Replacements in a minibinder against an archaeal HTH marR-type domain-containing protein

Target sequence: MGESLQEFFVNVKSAKILVNLSNPSTDNYASEISSNVGCTYSHTVRILHKFDDRGLVETNKEGRKKMIELTEDGRDIAQDLGDLIHSLQQAEN

Starting binder: MEEEIIEILKENPHLGRKVKRMLMNPDEEDPEDDILLKEMARIMMIRRGLNPNDPALVGDIAVEIASVLYSRAEEILAAAGLEGLANQ

All structures and outcomes here come from a structure prediction model, and none has been tested experimentally.

The first step puts threonine in place of the binder's Val63, in helix 4, and is predicted to be tolerated, with no real gain. The model places neither version on the target with confidence, so the starting design remains the incumbent.

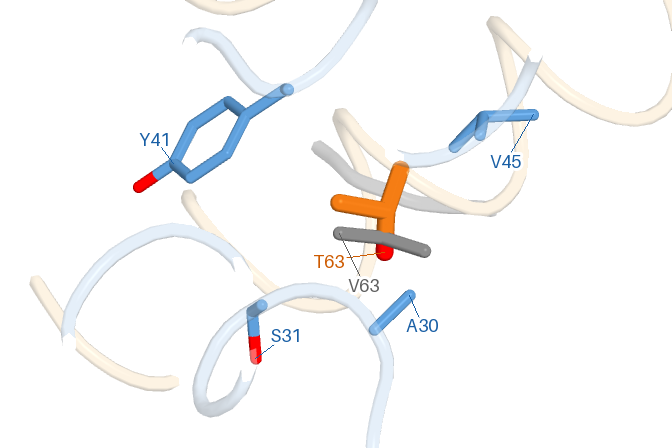
Threonine in place of binder Val63, with target Ala30, Ser31, Tyr41 and Val45; old side chains are gray, new ones orange and target residues blue. In every panel, a dashed line is a polar contact in that particular model; the text counts only contacts that most of the models share.

Next come glutamate in place of loop residue Pro26 and, in helix 4, alanine in place of Glu64 and arginine in place of Ala66. Predicted affinity decreases. With the docking still uncertain, no single replacement can be blamed, and the set is dropped.

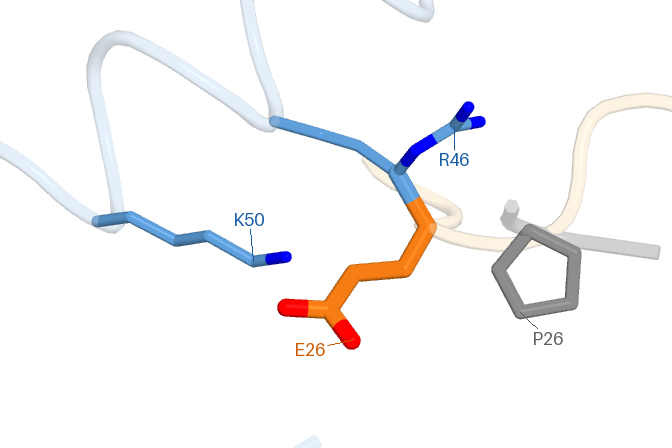
Glutamate in place of binder Pro26, with target Arg46 and Lys50.

Lysine in place of Glu29, in the same loop, is computed to be unfavorable. The loop may need its negative charge, though there are no reliable contacts to confirm that.

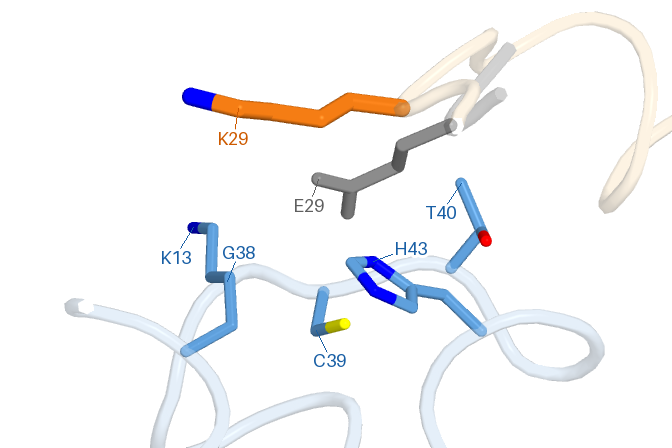
Lysine in place of binder Glu29, with target Lys13, Gly38, Cys39, Thr40 and His43.

With isoleucine in place of Ser71 in helix 4, predicted affinity is essentially unchanged. The new side chain only grazes the target's His49, and it is not kept.

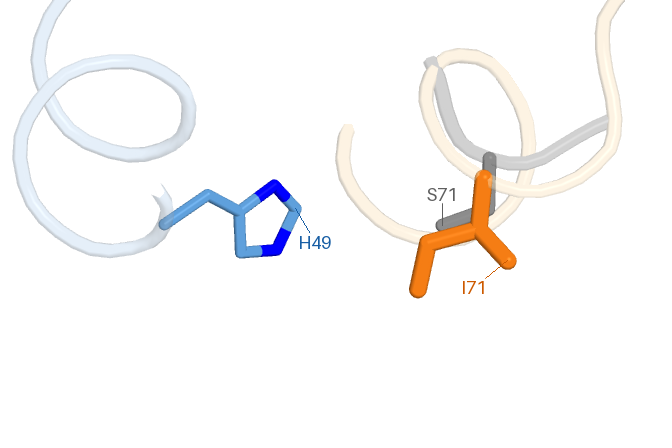
Isoleucine in place of binder Ser71, with target His49.

Tyrosine in place of Asp34, in helix 3, is predicted to be damaging. A small acid becomes a bulky ring, but neither design docks clearly enough to show why that matters.

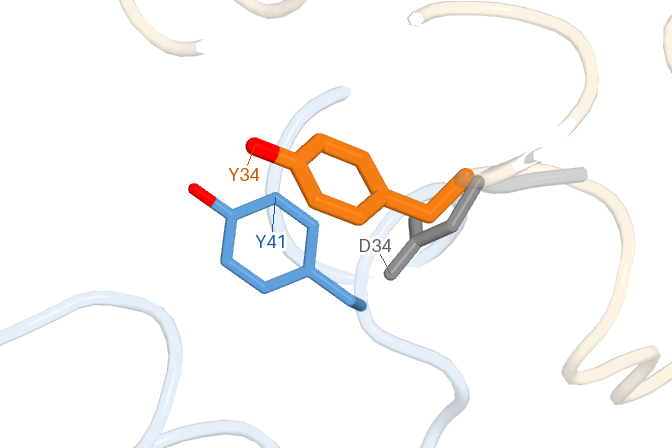
Tyrosine in place of binder Asp34, with target Tyr41 and the old binder laid onto the new pose.

The following step pairs arginine in place of Glu29 with aspartate in place of Glu64, and predicted affinity is lower. The binding mode stays unresolved. The charge reversal at 29 is a suspect, given the lysine result, but it is not isolated here.

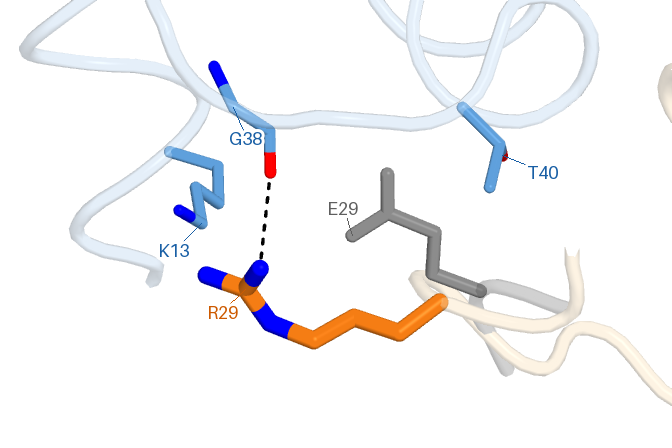
Arginine in place of binder Glu29, with target Lys13, Gly38 and Thr40 and the old binder laid onto the new pose.

Leucine in place of Asp34 is disfavored by the calculation, again without a dependable pose. Both an aromatic and an aliphatic residue have now fared worse than aspartate, which suggests that its carboxylate or its small size is useful.

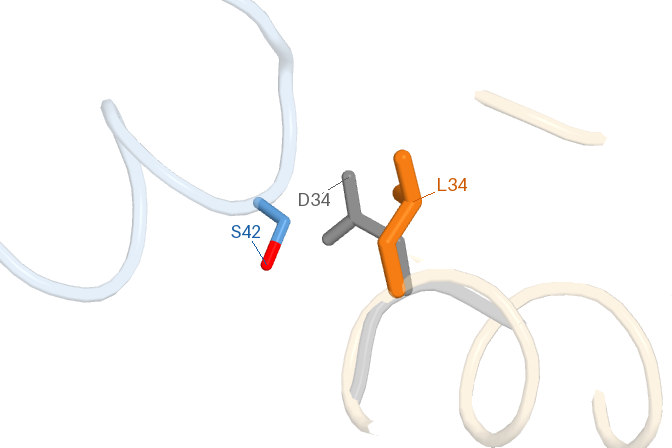
Leucine in place of binder Asp34, with target Ser42 and the old binder laid onto the new pose.

Glutamate in place of Lys38, in helix 3, leaves predicted affinity about where it was. Glu38 lies against the target's Tyr41 and hydrogen bonds to it, but this brings no clear benefit, and lysine stays.

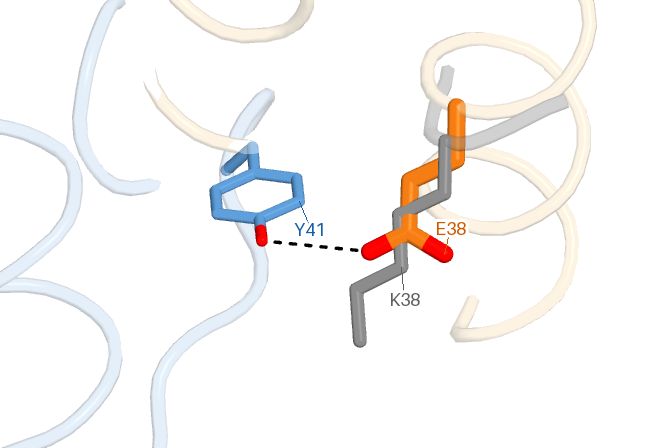
Glutamate in place of binder Lys38, with target Tyr41.

Aspartate in place of Glu29 is predicted to be tolerated. The docking remains uncertain, but the contrast with lysine and arginine fits a preference for an acid here. The starting design is still the incumbent.

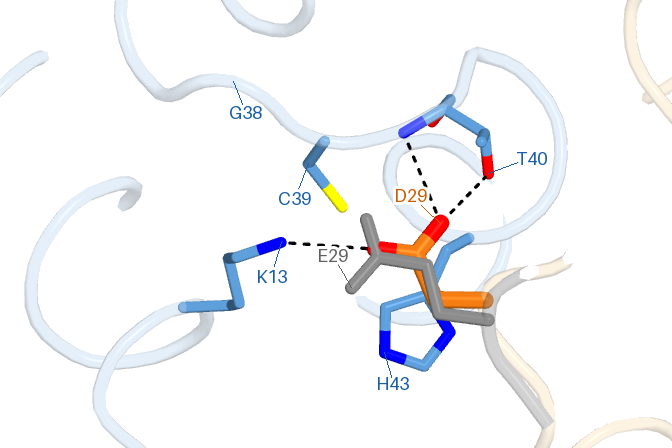
Aspartate in place of binder Glu29, with target Lys13, Gly38, Cys39, Thr40 and His43.

With aspartate in place of Ser67, in helix 4, predicted affinity increases. The serine version had no settled position on the target, whereas Asp67 hydrogen bonds to the target's His49 and forms a salt bridge with its Lys66. A carboxylate can serve both partners, which plausibly anchors the helix. This design becomes the incumbent.

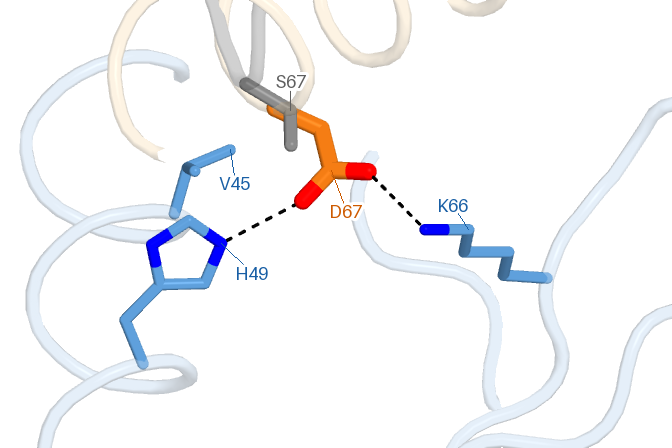
Aspartate in place of binder Ser67, with target Val45, His49 and Lys66.

The next step alters the loop, with tyrosine in place of Asp27, isoleucine in place of Glu29 and glutamate in place of Asp30. It is computed to be strongly unfavorable. In the incumbent, Asp27 forms a salt bridge with the target's Lys50, and Asp30 just brushes Thr40. Glu29 pairs with the target's Lys13, hydrogen bonds to the backbone of Thr40 and rests against Thr40 and His43. The variant no longer docks convincingly. Losing the acids that face lysines is the likely cause, though the replacements cannot be separated, and all are discarded.

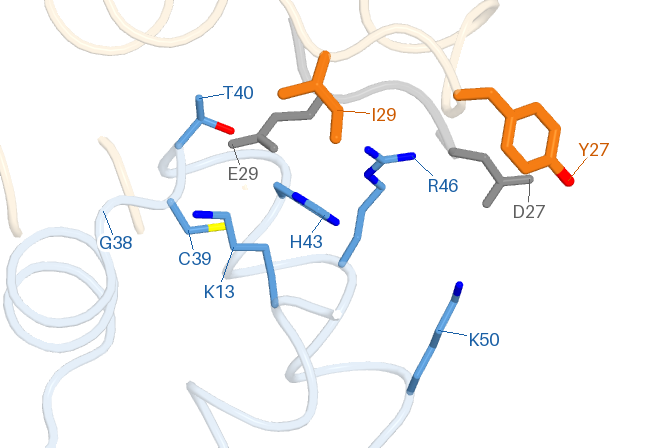
Isoleucine in place of binder Glu29 and tyrosine in place of Asp27, with target Lys13, Gly38, Cys39, Thr40, His43, Arg46 and Lys50.

Threonine in place of Val63 returns, now with methionine in place of Leu69, also in helix 4. The pair is predicted to be advantageous and is carried forward. Threonine has nearly the shape of valine and sits against the same target residues, Ala30, Ser31 and Tyr41, while neither residue at 69 holds a lasting contact. The contacts do not explain the gain. Threonine alone was neutral, but in a different background, so the credit cannot be assigned.

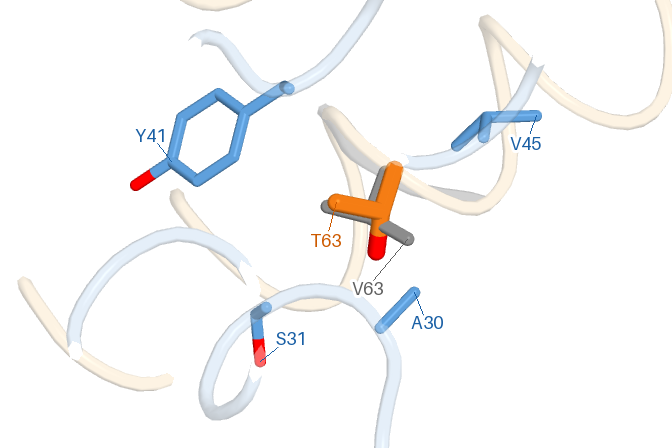
Threonine in place of binder Val63, with target Ala30, Ser31, Tyr41 and Val45.

With arginine in place of Ala66 and glycine in place of Tyr70, predicted affinity decreases sharply. The incumbent's Ala66 fits against the target's Val45, and its Tyr70 covers Ser42, Val45 and Arg46; the variant has no reliable placement. Glycine removes the ring and tends to weaken a helix, while arginine may be too large for the alanine's space and also appeared in an earlier unfavorable set. Either could be responsible, and the incumbent stands.

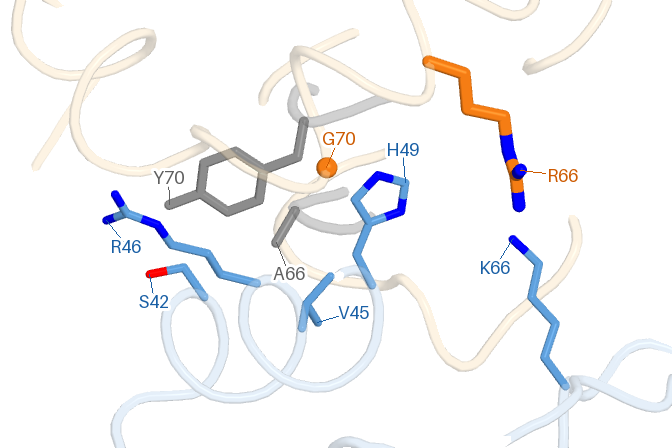
Glycine in place of binder Tyr70 and arginine in place of Ala66, with target Ser42, Val45, Arg46, His49 and Lys66.

Asparagine in place of Asp30 is favored by the calculation and joins the incumbent. A glancing contact with the target's Thr40 gives way to an equally faint one with Ser42, which hardly accounts for the result. Removing a charge may ease repulsion within this very acidic loop.

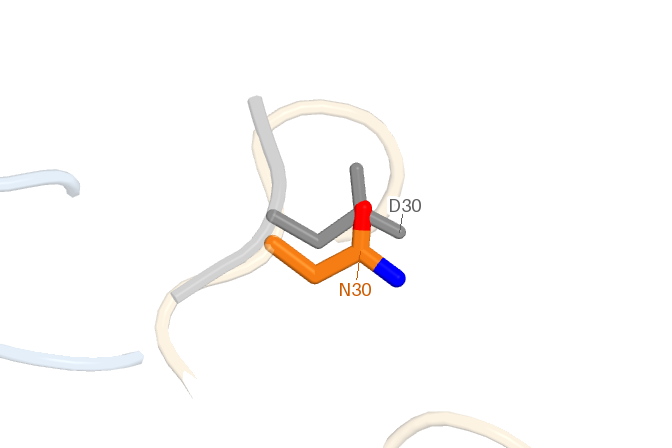
Asparagine in place of binder Asp30, with no target residue close enough to be drawn.

Then come isoleucine in place of Pro26, glutamate in place of Asp33 in helix 3, and glutamate in place of Pro55 in helix 4. Predicted affinity is higher, and all three are kept. Asp33 scarcely reached the target's Ser42, but the longer Glu33 lies against it, hydrogen bonds to it and forms a salt bridge with Arg46. Pro26 rested on the target's Arg46, whereas Ile26 makes a backbone hydrogen bond to Lys50. Position 55 has no persistent contact either way.

The surrounding loop adjusts too. The binder's Asn25 and Glu28 gain backbone hydrogen bonds to Arg46, and Glu29 now touches the target's Cys39, while Asp27 loses its salt bridges to Arg46 and Lys50. The longer acid and a loop freed of a proline may both contribute.

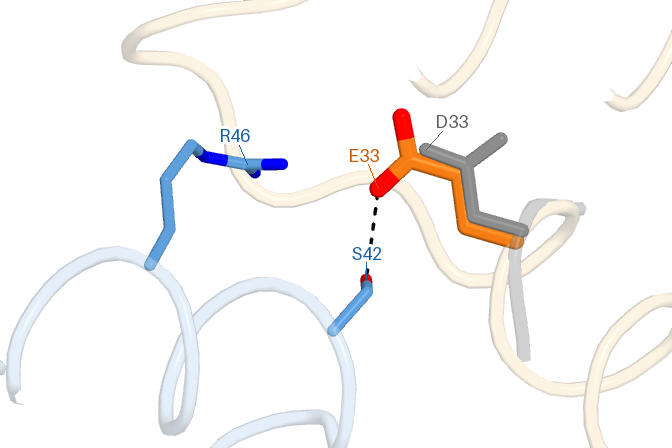
Glutamate in place of binder Asp33, with target Ser42 and Arg46.

Aspartate in place of Leu57 together with serine in place of Ala62, both in helix 4, is computed to be favorable and gives a new incumbent. Leu57 only skimmed the target's Arg64, and Asp57 makes no stable contact, so there is no salt bridge to credit. Ser62 leans on the target's Tyr41 as alanine did. The contacts leave this gain unexplained.

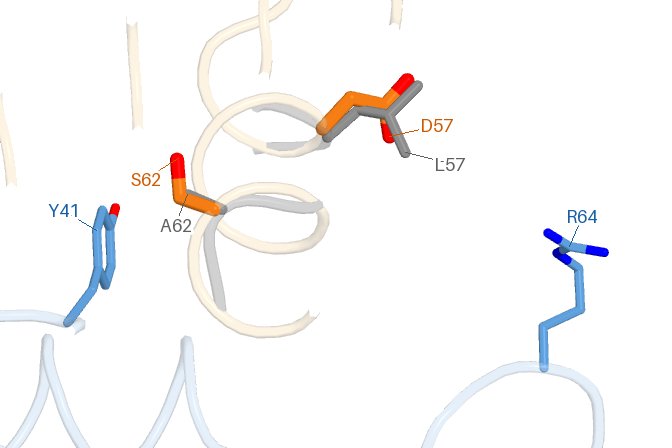
Serine in place of binder Ala62 and aspartate in place of Leu57, with target Tyr41 and Arg64.

This design is the best of the run, predicted to be far better than the start and to have a confidently modelled interface. It carries Ile26, Asn30, Glu33, Glu55, Asp57, Ser62, Thr63, Asp67 and Met69.

Final binder: MEEEIIEILKENPHLGRKVKRMLMNIDEENPEEDILLKEMARIMMIRRGLNPNDEADVGDISTEIADVMYSRAEEILAAAGLEGLANQ

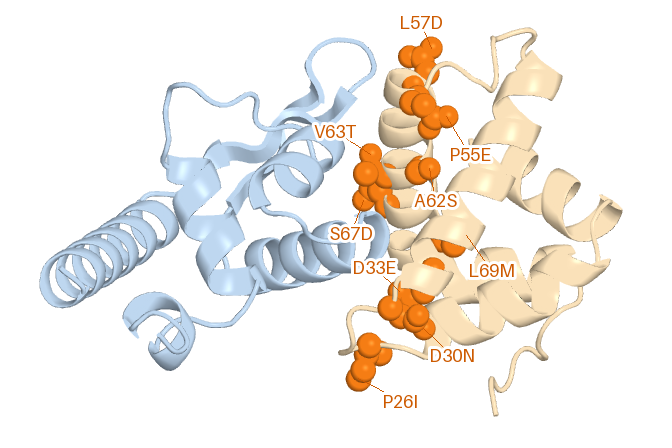
The whole final complex, with the target pale blue, the binder pale orange and side chains that differ from the start as orange spheres.

The predictions favor a binder that meets this target's basic residues with acids. Binder Asp67, the clearest single gain, engages His49 and Lys66. Glu29 pairs with Lys13, Glu33 with Arg46, Asp60 with Lys65, and Asp27, in the final model, once more with Lys50. Asp34 hydrogen bonds to the backbone of the target's Tyr41 and Ser42, and the binder's loop backbone engages Arg46 and Lys50.

Amid these polar contacts, the predictions favor close packing around the target's Tyr41, Ser42 and Val45, supplied by compact side chains at binder positions 62, 63 and 66, the ring of Tyr70, and Leu37 and Lys38. They disfavor a positive charge at 29, bulky hydrophobic residues at 34, removing the acids at 27 and 29 together, and enlarging 66 while stripping the ring from 70. Acidity is not needed everywhere, since neutral asparagine is preferred to aspartate at 30.